A nanobody against a bacterial MIP18 family-like domain

The surface this nanobody covers on its target, a bacterial MIP18 family-like domain-containing protein, lies where a helix runs beside a beta strand. Hydrophobic side chains sit between the two, and charged ones line the margins.

Target sequence: MDAIMKKKLQSVLERVKDPETNLAISELGLVERFRYHPAQNKLSVFLNPVRPGKVCCSIISSLLLSSTLKDLMNELHKEFPDLYLERAQ

Starting nanobody: QVQLQESGGGLVQAGGSLRLSCAASGGDVEFETMAWFRQAPGKAREFAAGIDLFTGDTDYEDSVKGRFTISRDNAKNTMYLQMNSLKPEDTAVYYCAATSDFPVKVAIRPEQFDYWGKGTQVTVSS

Folding the sequences together gives this model.
């Protein structure tokens, strides 16, 4: 992954925000990491695992994250229009 | 095929120092994060120190802060762990770990690392 690609990823992480909290992706804990696959021209987006624990906290996290994940994927597509984007856990 | 090789382990008296090295070889893989994990007898493998190779950001487990320093050689695929003021509770097998994934935060969970060394024994006697 080259420096230009890394800067684009950092920019997306800072500008995509959850509309309920106004927190950026980097603060929400939605995304754990990205994996670049140059042979397949693909970028995998690894989501943070849902923590086992109190059901209320899991439900709130799930509801909060659904529209924000769509916004993230849209902004990634804008920065990387030629990459295949994939969700992974 | 990428390989990580630890060195610098051994037996040392309490209050002493050791410097661990982790050399990467056998591949054309650019790592984004490297870390040291340790496993004491009868315990789970635990994060000790990590470094983001893009930003230079570091993170440390609380019990080693101020005593351990993670660093890297920019010209080499080599990471170091300087361990000062060693205590008997630091006795463990120390593992080097790496990933080429771009992390949102400094990686601290074993599942985030794709490459692992075989480990080096550190024994601190009282």
């Amino acid at each position: 992954m080259d420096a230009i690609m890394k800067k684009k990823l950092q920019s997306v992480l800072e500008r995509v925000k959850d509309p309920e909290t106004n927190l950026a992706i980097s603060e929400l804990g939605l995304v754990e990491r990205f994996r670049y696959h140059p042979a397949q021209n693909k970028l995998s987006v690894f989501l943070n695992p849902v923590r086992p624990g109190k059901v209320c906290c899991s439900i709130i996290s799930s509801l909060l994250l659904s529209s924000t994940l769509k916004d993230l994927m849209n902004e990634l597509h804008k920065e990387f229009p030629d990459l295949y984007l994939e969700r992974a856990q | 095929q990428v390989q990580l090789q630890e060195s610098g382990g051994g037996l040392v008296q309490a209050g002493g120092s050791l410097r661990l090295s982790c050399a990467a070889s056998g591949g054309d893989v650019e790592f984004e994060t490297m870390a040291w994990f340790r496993q004491a007898p009868g315990k789970a493998r635990e994060f000790a120190a990590g470094i983001d190779l893009f930003t230079g950001d570091t993170d440390y487990e609380d019990s080693v802060k101020g005593r351990f320093t993670i660093s890297r050689d920019n010209a080499k695929n080599t990471m170091y762990l300087q361990m000062n003021s060693l205590k008997p509770e630091d006795t463990a097998v120390y593992y080097c770990a790496a990933t080429s994934d771009f992390p949102v935060k400094v990686a601290i969970r074993p599942e985030q690392f794709d490459y692992w060394g075989k480990g080096t024994q550190v024994t601190v006697s009282s």

Residues are numbered sequentially along each chain, without an antibody scheme. All structures and binding outcomes here are computational estimates, and none has been measured.

The binder's CDR3 lies along the strand, where F102 and V104 form backbone hydrogen bonds with target F34 and E32, respectively, and D101 pairs with target R33 and R35. From CDR1 and CDR2, binder E32 and F54 meet target K6 on the helix. Every swap is in the binder, and each mutant is compared with the baseline, the best design so far.

The first mutant combines E32D and F54D. Both original residues rest against target K6, the glutamate also forming a salt bridge. The mutant is probably far looser than the baseline. Both aspartates pair with K6, as does binder D52, but the packing is gone. Extra charge seems a poor substitute for covering the lysine's hydrocarbon stem.

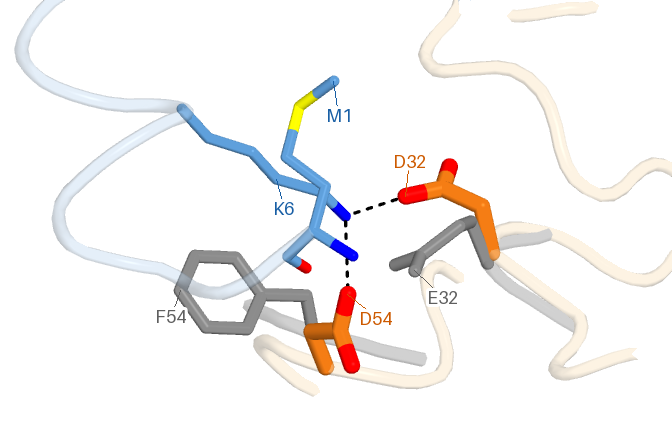
E32D and F54D near target M1 and K6, with the old binder laid onto the new pose; old side chains are gray, new ones orange and target residues blue. Here and below, any dashes link polar atoms that lie close in one sampled model; only those that persist from model to model count as bonds in the text.

T55N and F102Y alter a threonine that grazes target Q10 and a phenylalanine nestled among target M1, K6, L9 and F34. Predicted affinity falls. N55 makes no lasting contact, while Y102 keeps the same neighbors and backbone bond. The contacts show no clear cause, though a hydroxyl may be unwelcome in this largely nonpolar pocket.

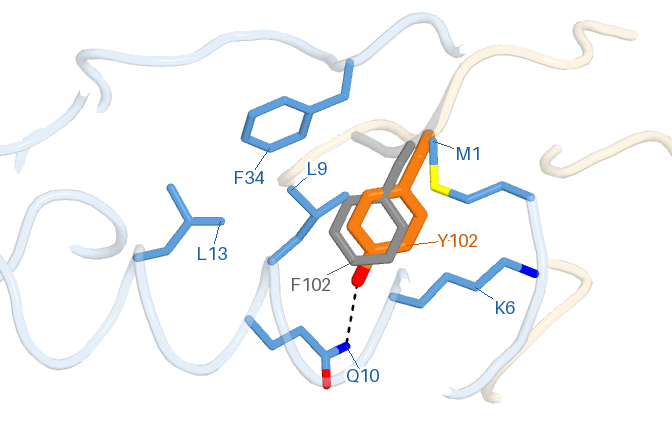
F102Y among target M1, K6, L9 and F34.

K105R and A107L change a lysine that brushes target S26 and an alanine with no stable partner. The modelled grip tightens, and this mutant becomes the baseline. R105 skims target S26, E27, G29 and E32, and L107 lies against target R33. The added nonpolar cover on the arginine is a plausible source of the gain, although the swaps are not separated.

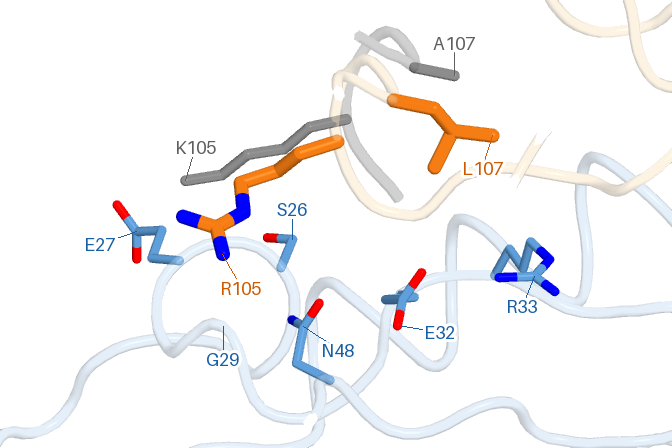
K105R and A107L with target S26, E27, G29, E32 and R33.

D101W and F102I replace the partner of target R33 and R35 together with the ring in the pocket. The pair is predicted to be strongly affinity-reducing. The pose shifts: W101 takes over the pocket and the backbone bond to target F34, leaving I102 only glancing contacts. The pocket apparently attracts an aromatic ring, but the move sacrifices both arginine salt bridges and the packing of binder E32 and F54 on target K6.

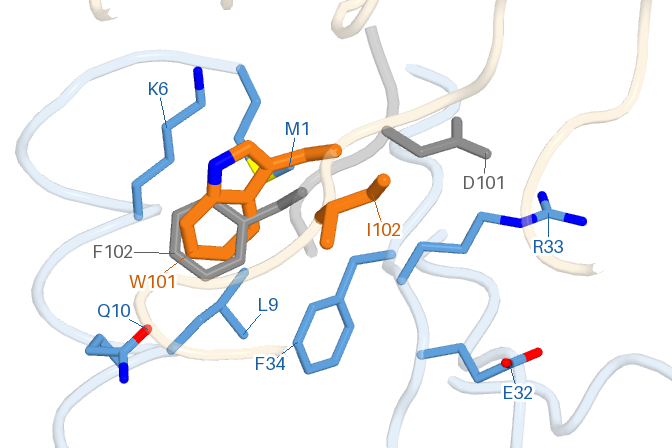
D101W and F102I with target M1, K6, L9, R33 and F34.

D101F removes the same salt bridges, while R105K shortens a residue that skims target S26 and its neighbors. Following these swaps, the binder is expected to bind much more weakly. No reliable pose emerges. Since the starting design docks with K105, suspicion falls on the lost carboxylate.

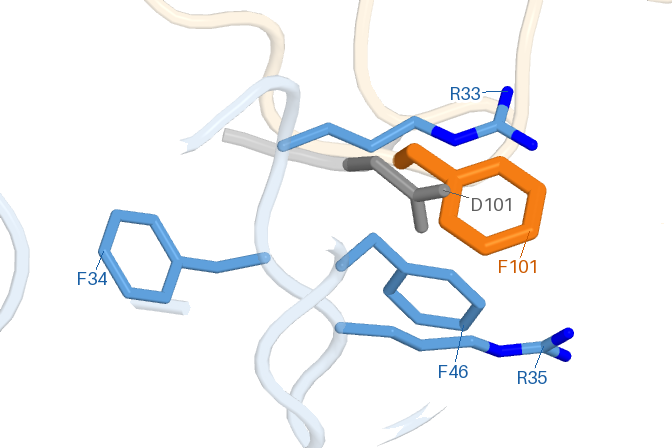
D101F near target R33, F34 and R35.

D101S and F102M again change the arginines' partner and the pocket ring. This mutant is probably much looser than the baseline, and it cannot be placed with confidence. Serine lacks the charge and methionine the flat, rigid face, so either could be responsible.

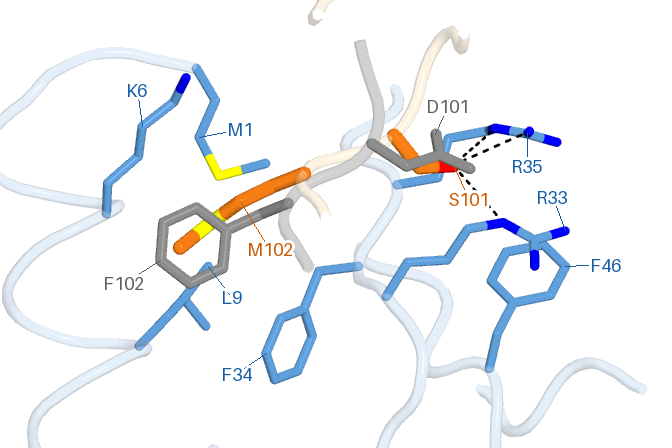
D101S and F102M with target M1, K6, L9, R33, F34 and R35.

F54L and V104Q exchange the ring on target K6 and a valine tucked against target L13, S26, V31 and E32. A large loss of affinity is predicted, with no dependable complex. Glutamine would bring a longer, polar side chain into a close hydrophobic site, though F54L may contribute too.

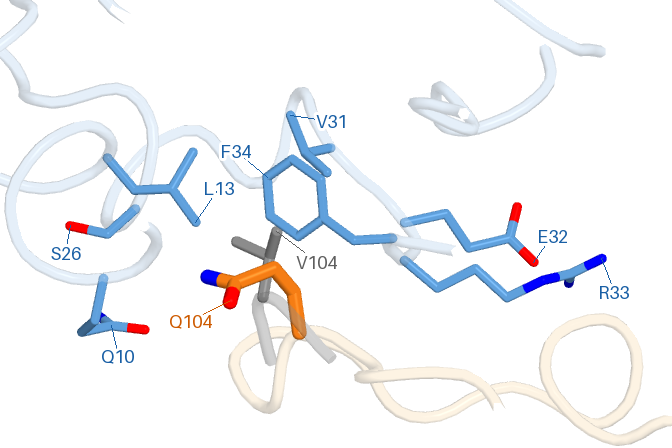
V104Q among target L13, S26, V31 and E32.

R105N and D114N take away light contacts around target S26 and a salt bridge to target R35. The computed grip loosens greatly. N105 lies against target G29 and hydrogen-bonds to the backbone of target V31, while N114 disengages and binder V104 leaves target S26. The lost charge pair or a tug on the loop could matter.

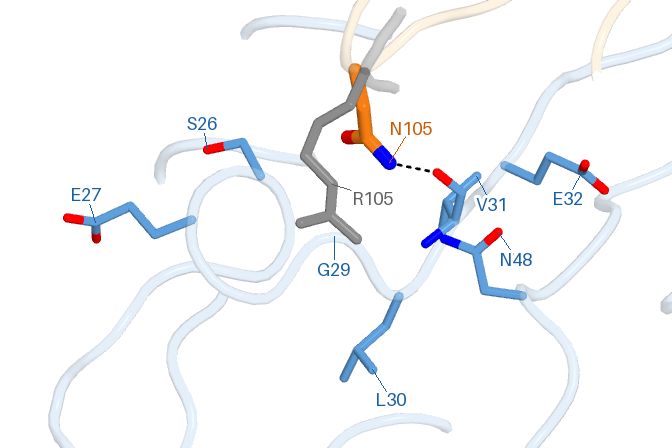
R105N near target S26, G29 and V31.

F54L returns with L107F, changing the residues that cover target K6 and R33. The combination is predicted to be severely affinity-reducing and yields no trustworthy pose. Both mutants containing F54L fare badly, which suggests a role for that ring, but phenylalanine may also be too bulky at 107.

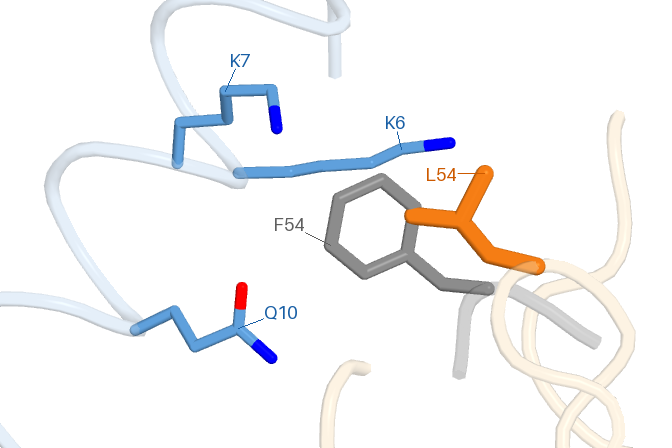
F54L, overlaid on the baseline pose, with target K6, K7 and Q10.

E32W and R105N replace a salt bridge to target K6 and the arginine skirting target S26. This binder is expected to bind about as strongly as before, and the baseline stays. W32 only grazes K6, but binder F31 gains a backbone hydrogen bond to that lysine, binder F54 reaches target A3 and K7, and N105 bonds to the S26 backbone. These additions may offset the missing salt bridge. R105N, at least, need not be harmful.

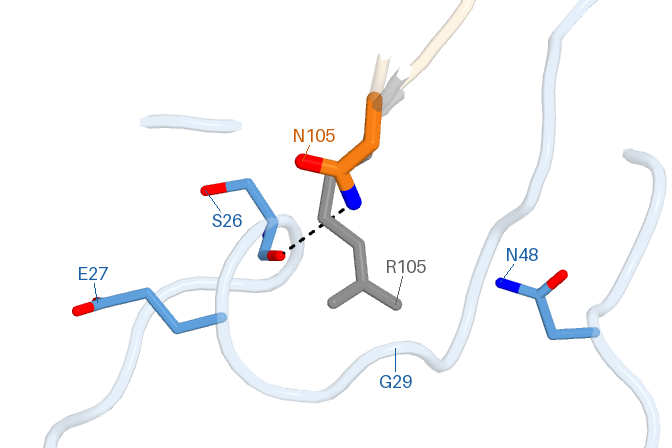
R105N near target S26, E27 and G29.

R105K and Q112R change that same lightly engaged arginine and a glutamine that hydrogen-bonds to target E32 and rests on target E32 and R33. The mutant is probably tighter and becomes the baseline. K105 remains peripheral, whereas R112 keeps the packing and forms a salt bridge with target E32, despite the like charge of R33 nearby. Binder L107 also reaches that glutamate, while binder R109 and D114 lose their salt bridges. Pairing the glutamate from a well-packed position may be the advantage. The gain also suggests that the D114 bridge is dispensable.

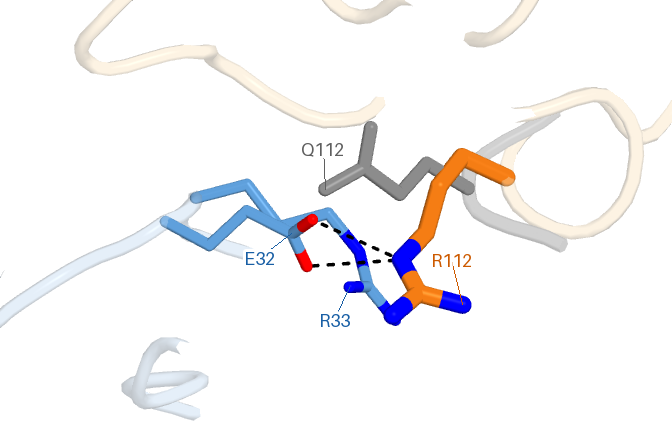
Q112R with target E32 and R33.

D101L and R109T replace the aspartate between target R33 and R35 and an arginine that now just brushes target P49. Predicted affinity drops steeply, and the pose is uncertain. With R109 so little engaged, the likelier cause is leucine's inability to balance two positive charges.

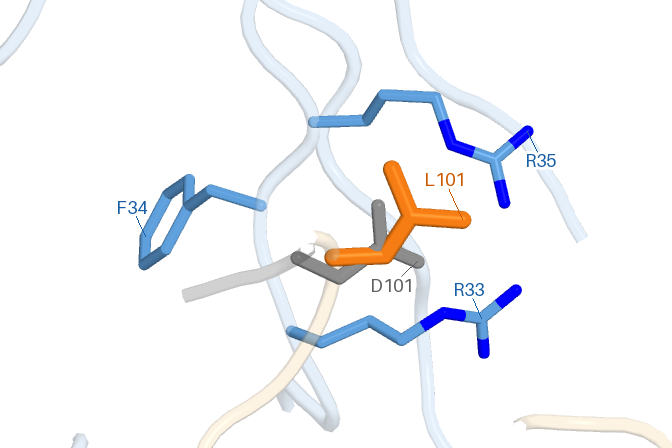
D101L, overlaid on the baseline pose, with target R33, F34 and R35.

D101E lengthens that aspartate, and D114K reverses a charge at the fringe of target R35. The modelled grip is greatly loosened, with no convincing pose. Glutamate may overreach, or lysine may repel the arginines, so this pair cannot show whether charge alone suffices at 101.

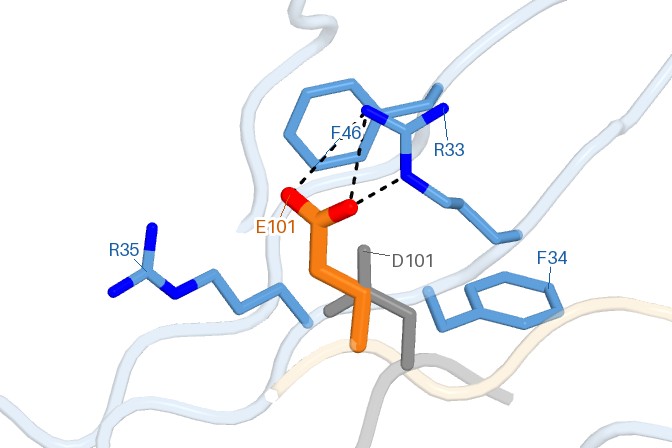
D101E near target R33, F34 and R35.

F54I and V104M change the ring, now on target K6 and Q10, and the valine beside target L13 and V31. The swaps are computed to be strongly affinity-reducing, and docking is unresolved. Both preserve hydrophobicity, which suggests that shape matters at one or both sites.

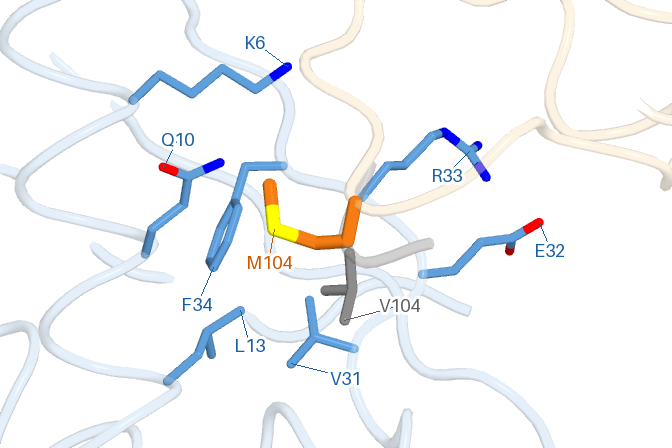
V104M among target L13, V31, E32 and F34.

F102L and V106I alter the pocket ring, which now also meets target Q10, and a valine without a lasting contact. Binding is predicted to be about as strong as before, and the baseline stands. L102 retains target M1, K6, L9 and F34 and the backbone bond, while I106 stays unengaged. A branched aliphatic side chain can apparently serve in this pocket.

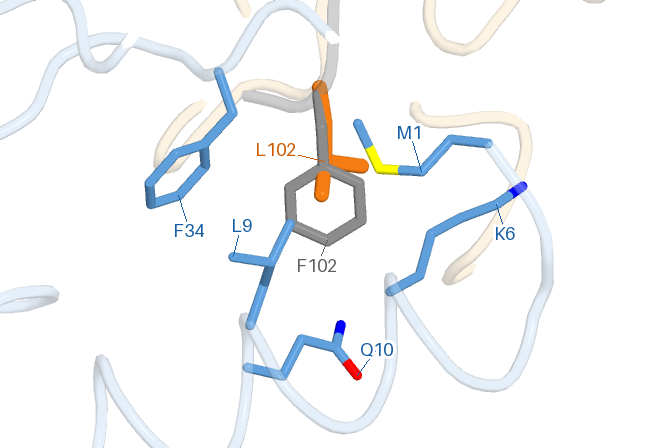
F102L with target M1, K6, L9, Q10 and F34.

V104K and R109L replace the valine against target L13 and V31 and the arginine grazing target P49. This mutant is probably far looser and finds no credible pose. Burying a long, charged side chain in the valine's place is the likely difficulty.

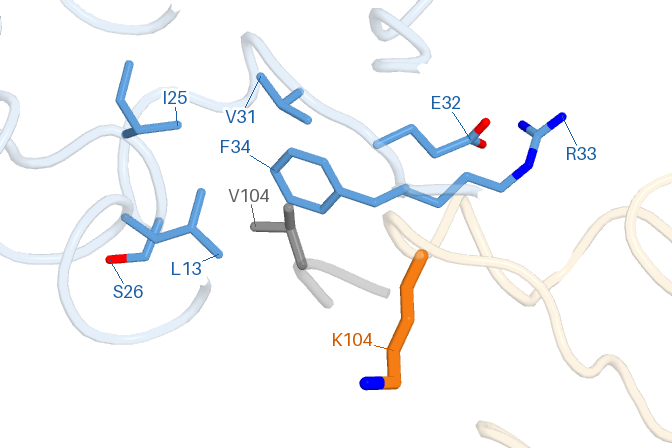
V104K, overlaid on the baseline pose, with target L13, S26, V31 and E32.

E30Y and P103K remove a salt bridge to target K6 and a proline lightly touching target E32 and R33. The predicted loss of affinity is large, and no pose is well supported. Proline may hold its two neighbors in shape for strand pairing, though the lost acid could also count.

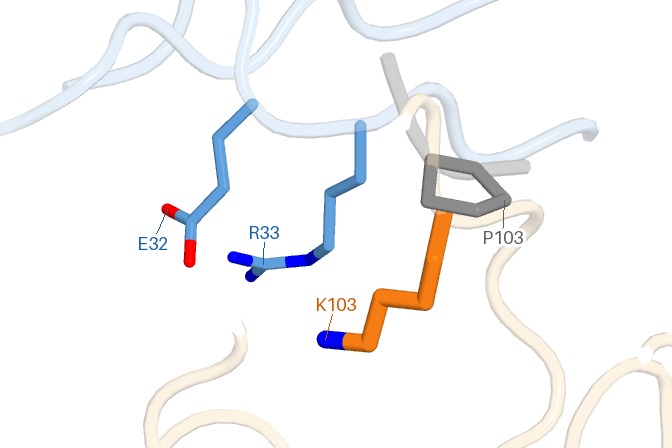
P103K beside target E32 and R33.

T33Q and D52A change two residues with no persistent target contact. The computed grip tightens, and the mutant becomes the baseline. Neither new residue engages the target, but binder F54 now meets target K7 and binder V104 meets target F34, while contacts with target Q10 lapse. The effect is presumably indirect, perhaps through the seating of the loops.

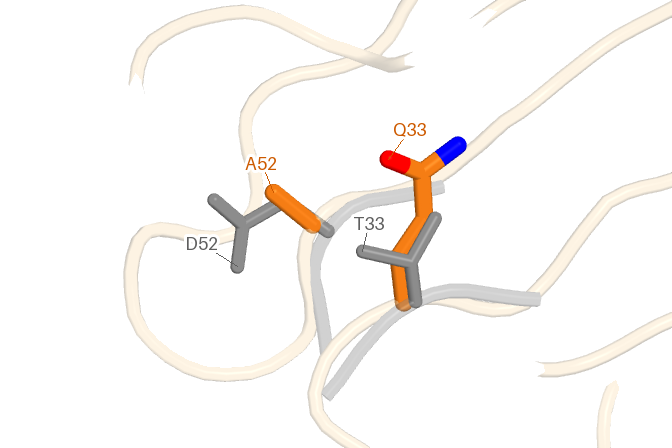
T33Q and D52A, with no target residue close enough to be drawn.

D101R and R112F replace the acid paired with target R33 and R35 and the base paired with target E32. The pair is predicted to be sharply affinity-reducing, and no settled complex results. It removes the salt bridges at both positions and would set an arginine against two others.

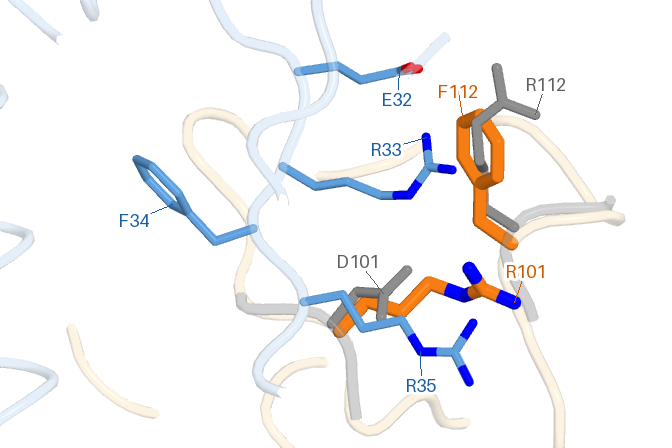
D101R and R112F with target E32, R33, F34 and R35.

The best design carries T33Q, D52A, A107L and Q112R, with position 105 restored to lysine. It has a confidently modelled interface and is predicted to bind far better than the start.

Final nanobody: QVQLQESGGGLVQAGGSLRLSCAASGGDVEFEQMAWFRQAPGKAREFAAGIALFTGDTDYEDSVKGRFTISRDNAKNTMYLQMNSLKPEDTAVYYCAATSDFPVKVLIRPERFDYWGKGTQVTVSS

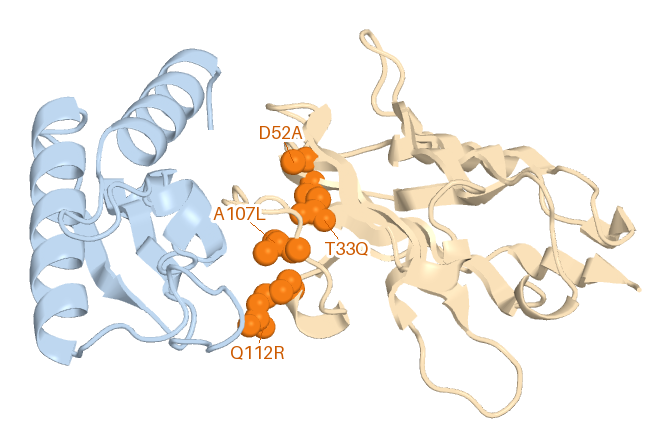
The final complex, with the target pale blue, the binder pale orange and side chains that differ from the start as orange spheres.

The predictions favor a CDR3 that pairs its backbone with target E32 and F34 and anchors two nonpolar side chains beside the strand: phenylalanine or leucine at 102, and a compact valine at 104, with P103 between them. They favor aspartate at 101 facing target R33 and R35, leucine at 107 covering target E32 and R33, and arginine at 112 pairing with that glutamate. Target K6 appears best served by the ring of binder F54, with acids at 30 and 32 nearby, though 32 can vary. Away from the contacts, Q33 and A52 are favored together.

The changes to avoid are replacing D101, putting long or polar side chains at 104, giving up the ring at 54 and, less certainly, adding a hydroxyl at 102. Because every mutant carries two swaps, these preferences are inferences, firmest where different pairings agree.